Side-chain replacements in a nanobody against a Flavobacterium GIN domain protein

The target is an auto-transporter adhesin head GIN domain-containing protein from Flavobacterium.

Target sequence: MDTSNLKNKTIFLFILILMGCKREYTCKEYVLSYNYTSLQIERINENEIKNLRFFVKRNDSIINKGHLEVIEKLSKNRTLVKFKFFKVDTIYKTDTIYLNLKNASHYITGTEEVCVETTVGAPFIKVYKIDGVEFTEGEGFLKN

Starting nanobody binder, numbered sequentially: EVQLVESGGGLVQAGGSLRLSCVASGINSGLDFAAWYRQPPGNERDWVATIFGGATFYADSVKGRFTVSRDNAKNTLYLQMNSLEPEDTATYYCWDPDRDIWGQGTLVTVSS

All structures and binding outcomes here are predictions from modeled complexes, not measurements.

1. Would Phe52→Leu/Phe57→Val/Pro97→Leu in the binder be a gain or a loss for binding? Prediction: A large loss. In the starting binder, CDR2's Phe52 rests against target Arg53, Phe54 and Lys65, while Phe57 covers target Phe55, Tyr98, Leu99 and Asn100. Pro97, in CDR3, meets target Ile62. The variant has no reliable placement on the target, so its contacts are unknown, though removing both rings may cost nonpolar packing. The start remains the working design, the base for further replacements.

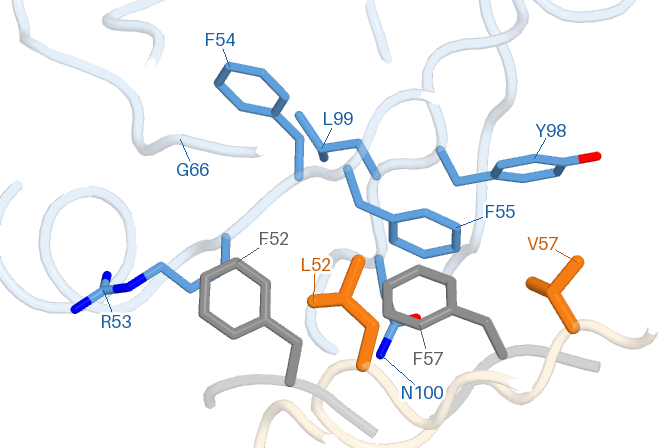
Phe52→Leu/Phe57→Val near target Arg53, Phe55 and Tyr98, with old side chains gray, new ones orange and target residues blue. Dashes in these pictures mark polar contacts in a single prediction; a bond that most other predictions lack is treated as absent in the text.

2. Does Thr50→Ala/Asp98→Ser gain or lose affinity relative to the working design? Prediction: It loses a great deal. Binder Thr50, in CDR2, touches target Phe55 and Ile62, and CDR3's Asp98 forms a salt bridge with target Lys65. Alanine offers less surface and serine has no charge, so either could explain why no clear binding mode emerges. Neither is kept.

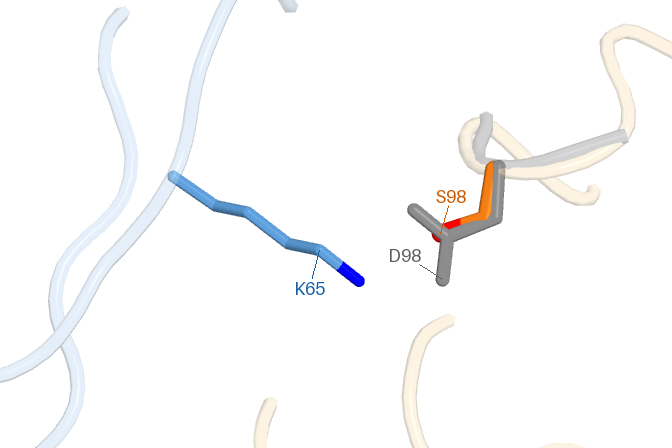
Asp98→Ser, overlaid on the working design's pose, with target Lys65.

3. Assume Phe33→Leu/Phe52→Arg is introduced. Is binding expected to drop? Prediction: Yes, sharply. CDR1's Phe33 lies against target Phe55, Ile62 and Lys65, and leucine may cover them less well. Arginine at binder position 52 would bring positive charge near target Arg53 and Lys65. Both explanations are inferences, since the variant's placement is uncertain. The working design stands.

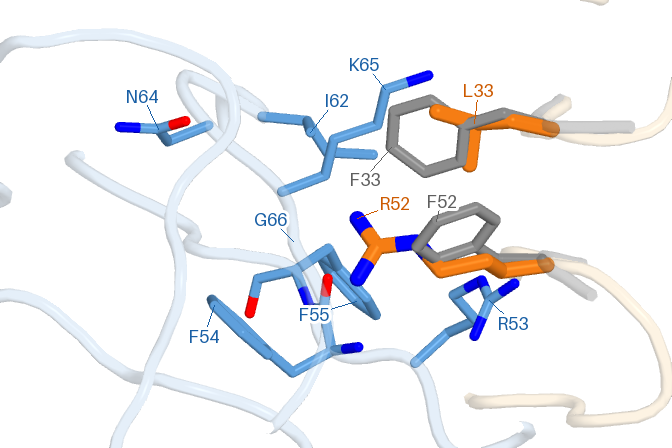
Phe33→Leu/Phe52→Arg, overlaid near target Arg53, Phe55, Ile62 and Lys65.

4. Up, down or flat: where does binding go after Phe52→Glu/Thr56→Leu/Phe57→Val? Prediction: Far down. CDR2's Thr56 has a backbone hydrogen bond with target Asn100, which leucine could in principle keep. Glutamate might seem suited to target Arg53 and Lys65, but both CDR2 rings disappear in the same design, and no convincing complex results. The replacements are dropped.

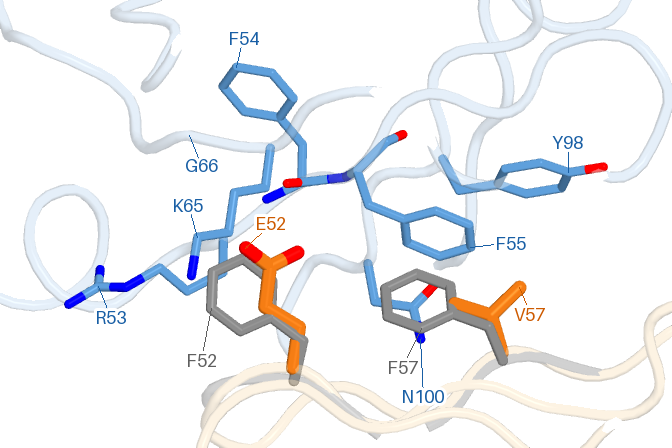
Phe52→Glu/Phe57→Val, overlaid near target Arg53, Phe55, Lys65 and Tyr98.

5. Is Gly53→Val/Asp98→Leu predicted to bind more strongly? Prediction: No, it appears much weaker. CDR2's Gly53 only grazes target Arg53, but a branched valine could restrict the loop's backbone. Leucine cannot reproduce binder Asp98's salt bridge to target Lys65. The two effects cannot be separated, and the variant, which lacks a dependable pose, is set aside.

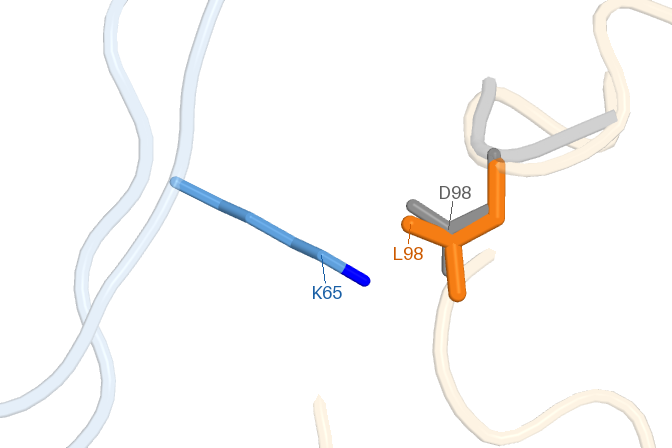
Asp98→Leu, overlaid near target Lys65.

6. Is Phe33→Trp/Phe52→Tyr/Phe57→Val worth pursuing for binding? Prediction: No, it binds far worse. Binder positions 33 and 52 stay aromatic but grow, possibly crowding target Lys65, which both original rings touch. Meanwhile, the side chain facing target Tyr98 shrinks. The complex is too uncertain to show which matters, and the working design is unchanged.

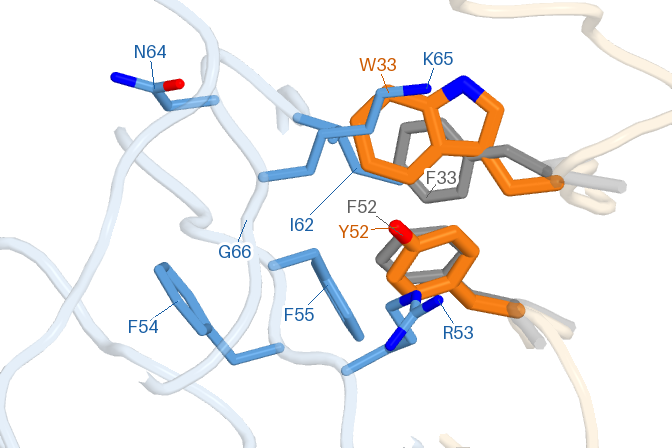
Phe33→Trp/Phe52→Tyr, overlaid near target Arg53, Phe55 and Lys65.

7. Would Ala35→Ile/Thr56→Ser be a gain or a loss? Prediction: A large loss. CDR1's Ala35 just brushes target Ile62, and there may be no room for isoleucine. Serine removes only a methyl group from binder Thr56 and need not break the backbone bond with target Asn100. Crowding is plausible, but no trustworthy pose confirms it. Neither replacement stays.

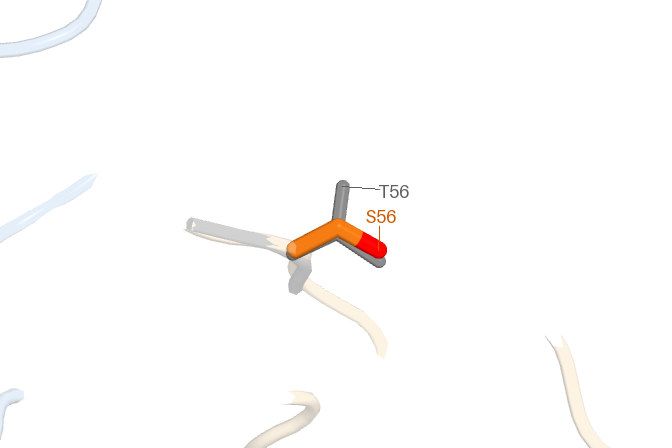
Thr56→Ser, overlaid on the working design's pose, with no target residue close enough to draw.

8. Does Ala35→Gly/Phe52→Tyr/Phe57→Asn gain or lose affinity? Prediction: It loses heavily. Glycine removes the methyl near target Ile62, tyrosine adds a hydroxyl to the ring beside target Arg53, and asparagine offers a polar amide to the largely nonpolar patch around target Phe55 and Tyr98. Any of these could contribute to the lack of a well-defined complex. The working design stands.

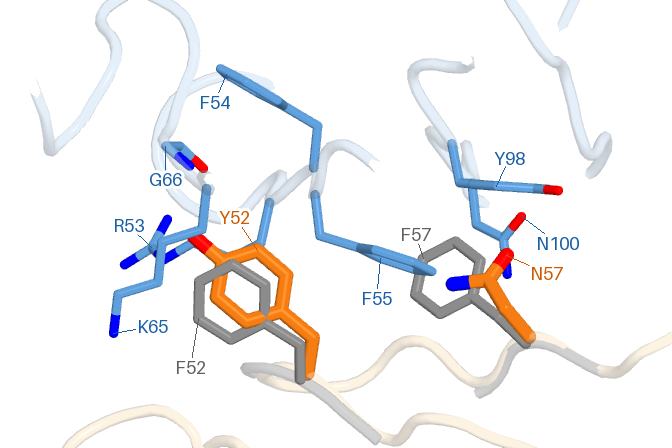
Phe52→Tyr/Phe57→Asn, overlaid near target Arg53, Phe55 and Tyr98.

9. Assume Phe52→Ala/Phe57→Val is introduced. Is binding expected to drop? Prediction: Yes, steeply. The binder rings that reach target Arg53 and Tyr98 give way to small side chains, with no bulk added elsewhere. CDR2 probably presents too little surface, although its new contacts cannot be assigned. The pair is discarded.

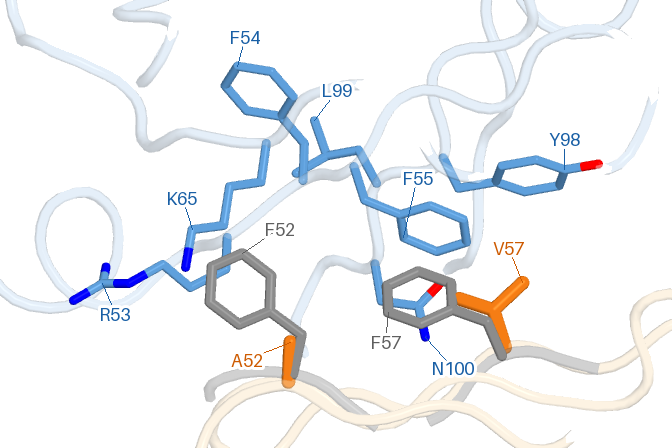
Phe52→Ala/Phe57→Val, overlaid near target Arg53, Phe55 and Tyr98.

10. Up, down or flat: binding after Thr56→Ile/Phe57→Leu? Prediction: Far down. Both new side chains are hydrophobic, but their shapes may disturb the stretch of CDR2 that bonds to target Asn100 and covers target Phe55 and Tyr98. No secure pose is available to check this, and the start remains the working design.

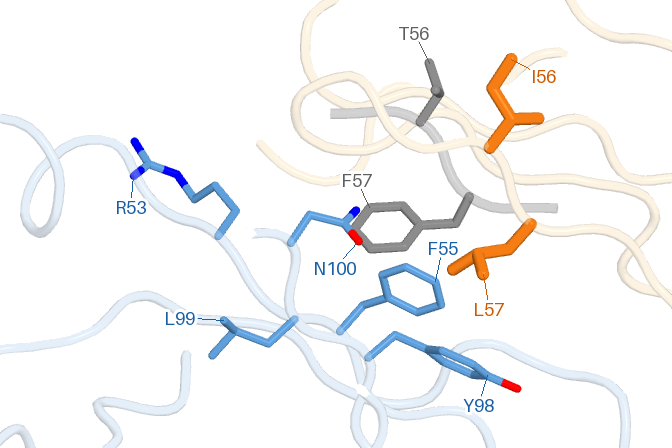
Thr56→Ile/Phe57→Leu with target Phe55, Tyr98 and Asn100.

11. Is Phe33→Ala/Ala35→Ser predicted to bind more strongly? Prediction: No, it appears far weaker. CDR1 gives up its ring against target Phe55, Ile62 and Lys65 and gains a hydroxyl near that same isoleucine. Lost nonpolar contact is a reasonable explanation, though the variant's own contacts are unresolved. Neither replacement is kept.

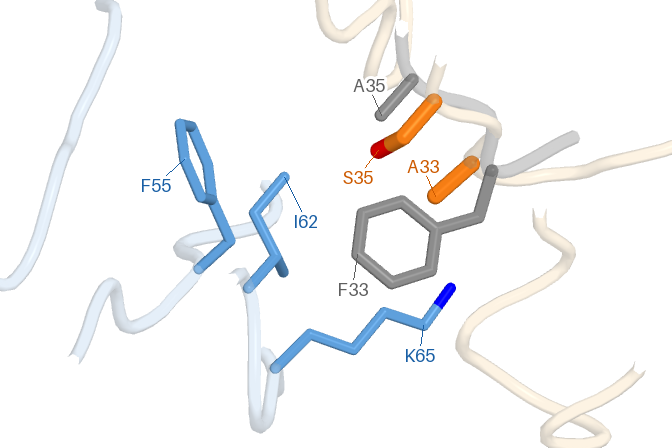
Phe33→Ala/Ala35→Ser with target Phe55, Ile62 and Lys65.

12. Is Ala55→Asp/Asp98→Glu worth pursuing for binding? Prediction: No, it binds much worse. CDR2's Ala55 lightly touches target Asn100, and a charge there could be costly to shield from water. Glutamate retains the charge that pairs with target Lys65, but its extra length may spoil the geometry. With no credible pose, the cause stays open. The working design stands.

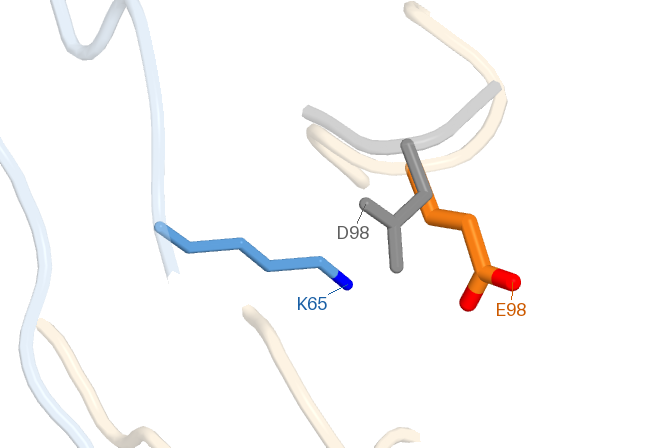
Asp98→Glu, overlaid near target Lys65.

13. Would Phe52→Leu/Phe57→Val be a gain or a loss? Prediction: A large loss. This is design 1 with binder Pro97 left intact, and it too cannot be placed reliably. The CDR2 pair is therefore enough to cause the predicted loss, perhaps because nothing makes up for the two rings' packing around target Arg53 and Tyr98. The pair is dropped.

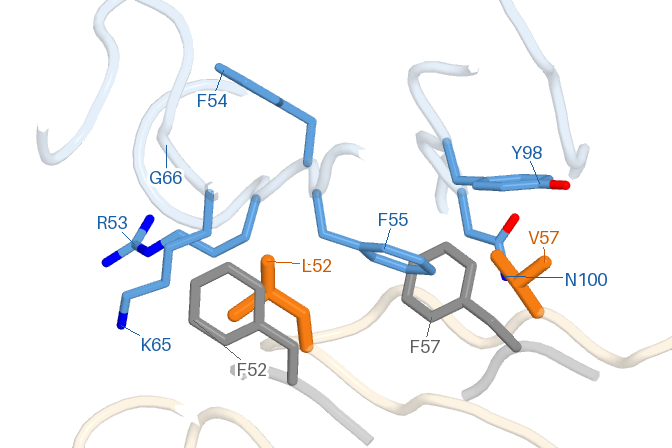
Phe52→Leu/Phe57→Val with target Arg53, Phe55, Lys65 and Tyr98.

14. Does Ser29→Pro/Phe57→Val/Pro97→Leu gain or lose affinity? Prediction: It gains affinity and becomes the working design. The binder shifts on the target. Its Val57 keeps contact with target Phe55 and Tyr98 but not Leu99 or Asn100, and binder Phe52 now covers that whole patch. Binder Leu97 still meets target Ile62 and adds packing and a backbone hydrogen bond with target Lys65; unlike proline, leucine has a backbone NH to offer. Position 29, in CDR1, makes no lasting target contact before or after, though proline may stiffen the loop. Elsewhere, binder Phe33 trades target Ile62 for Arg53. In the binder's framework, Tyr37 leaves target Asp60 to hydrogen-bond with the backbone of target Ile62, which binder Trp47 now touches too. Design 1 shares two of these replacements, so retaining Phe52, adding Pro29 or both appear to matter, but no single replacement can take the credit.

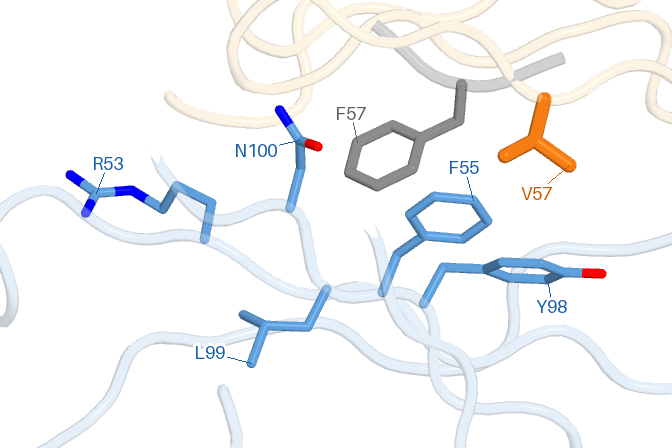
Phe57→Val with target Phe55, Tyr98, Leu99 and Asn100.

15. Assume Gly54→Ser/Leu97→Ala/Asp98→Asn is introduced. Is binding expected to drop? Prediction: Yes, sharply. In the shifted working design, CDR2's Gly54 skims target Asn100, and binder Asp98 forms its salt bridge with target Arg53. Asparagine removes that charge, while alanine removes most of the side chain lying against target Ile62 and Lys65. A weakened CDR3 contact is plausible, but the variant's pose is uncertain and serine may contribute. None is kept.

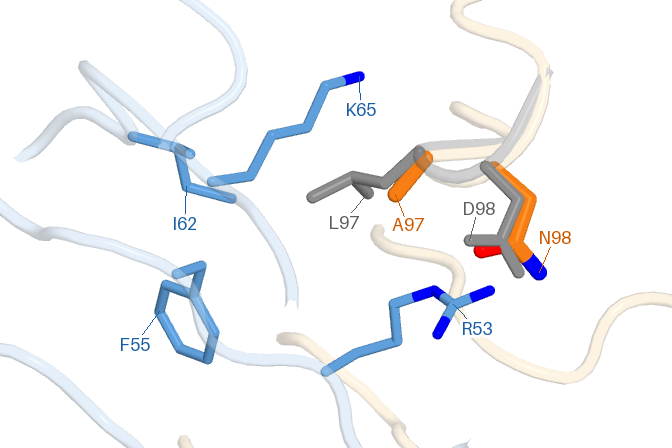
Leu97→Ala/Asp98→Asn, overlaid near target Arg53, Ile62 and Lys65.

16. Up, down or flat: binding after Trp95→Glu/Asp100→Val? Prediction: Down. In the working design's CDR3, Trp95 rests on target Ile62 and Asp100 pairs with target Lys65. Afterward, binder Glu95 takes over that salt bridge and binder Val100 reaches target Phe86. These contacts apparently do not repay the loss of the tryptophan's packing and of binder Tyr37's hydrogen bond to target Ile62. Design 14 remains the working design.

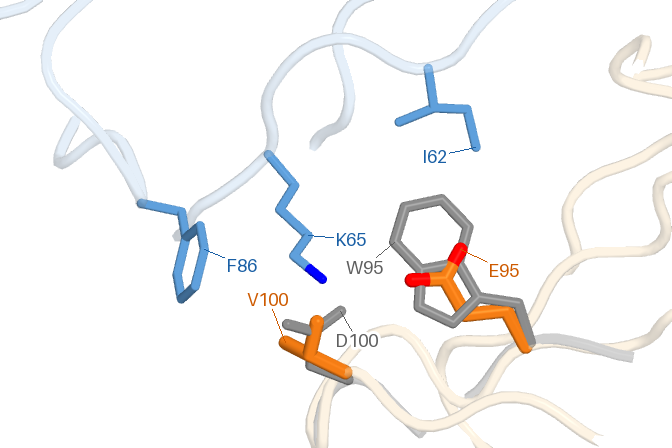
Trp95→Glu/Asp100→Val with target Ile62, Lys65 and Phe86.

17. Is Phe52→Val/Ala55→Leu predicted to bind more strongly? Prediction: Yes, it appears stronger, and both replacements are kept. Where binder Phe52 covers target Phe55, Tyr98, Leu99 and Asn100, Val52 touches target Arg53 and Phe55. Binder Leu55 extends alanine's contact with target Asn100 to Tyr98 and Ser105, so it may fill space the ring vacates. Binder Asp60 gains a backbone hydrogen bond with the target's own Asp60. The predicted gain comes even though binder Tyr37 and Trp95 lose their contacts with target Ile62, and binder Gly53 its backbone bond with target Asn100.

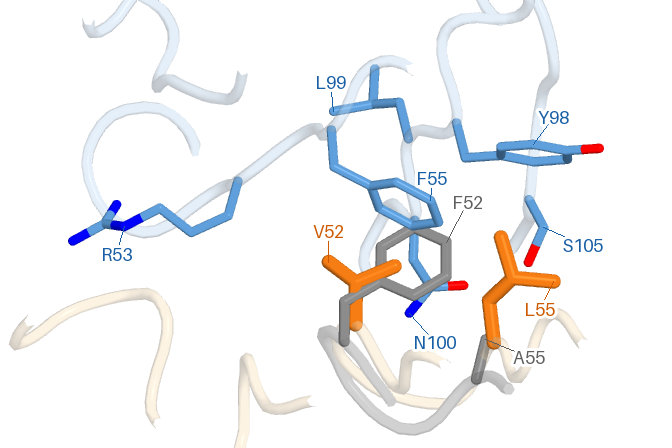
Phe52→Val/Ala55→Leu with target Arg53, Phe55, Tyr98, Asn100 and Ser105.

Design 17 is the best overall, carrying Ser29→Pro/Phe52→Val/Ala55→Leu/Phe57→Val/Pro97→Leu. It is predicted to bind far better than the start, with moderate confidence in the modeled interface.

Final sequence: EVQLVESGGGLVQAGGSLRLSCVASGINPGLDFAAWYRQPPGNERDWVATIVGGLTVYADSVKGRFTVSRDNAKNTLYLQMNSLEPEDTATYYCWDLDRDIWGQGTLVTVSS

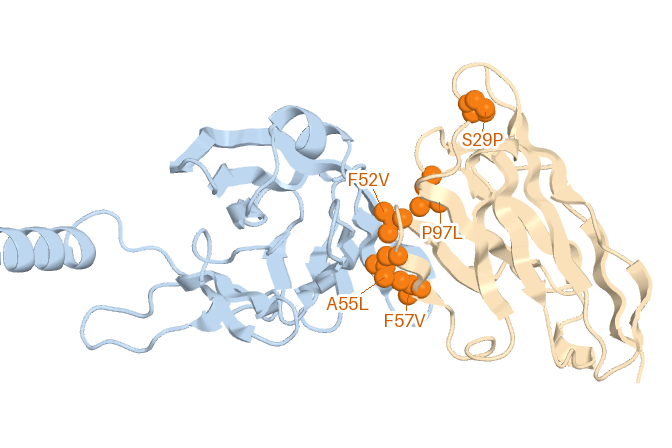
The final complex, with the target pale blue, the binder pale orange and side chains that differ from the start as orange spheres.

What, then, does this target want from a binder? The predictions favor nonpolar cover over target Phe55 and Tyr98, supplied collectively by the binder's aromatic Phe33, small Thr50 and aliphatic Val52, Leu55 and Val57. The broad ring of framework Trp47 lies against target Lys57, Asp60, Ser61 and Ile62, though no design tests its replacement. In CDR3, they favor a leucine at 97 that packs and hydrogen-bonds with target Lys65, and an aspartate at 98 to pair with target Arg53. Binder Pro29 accompanies this arrangement, but contacts do not explain its role.

The predictions disfavor designs that replace binder Phe33 or Asp98, put aspartate at 55 or asparagine at 57, or combine Glu95 with Val100. They also disfavor removing both CDR2 rings from the starting binder, although both can go in the shifted pose with Leu55 present. Because every design changes several residues at once, these preferences apply to combinations more securely than to any one side chain.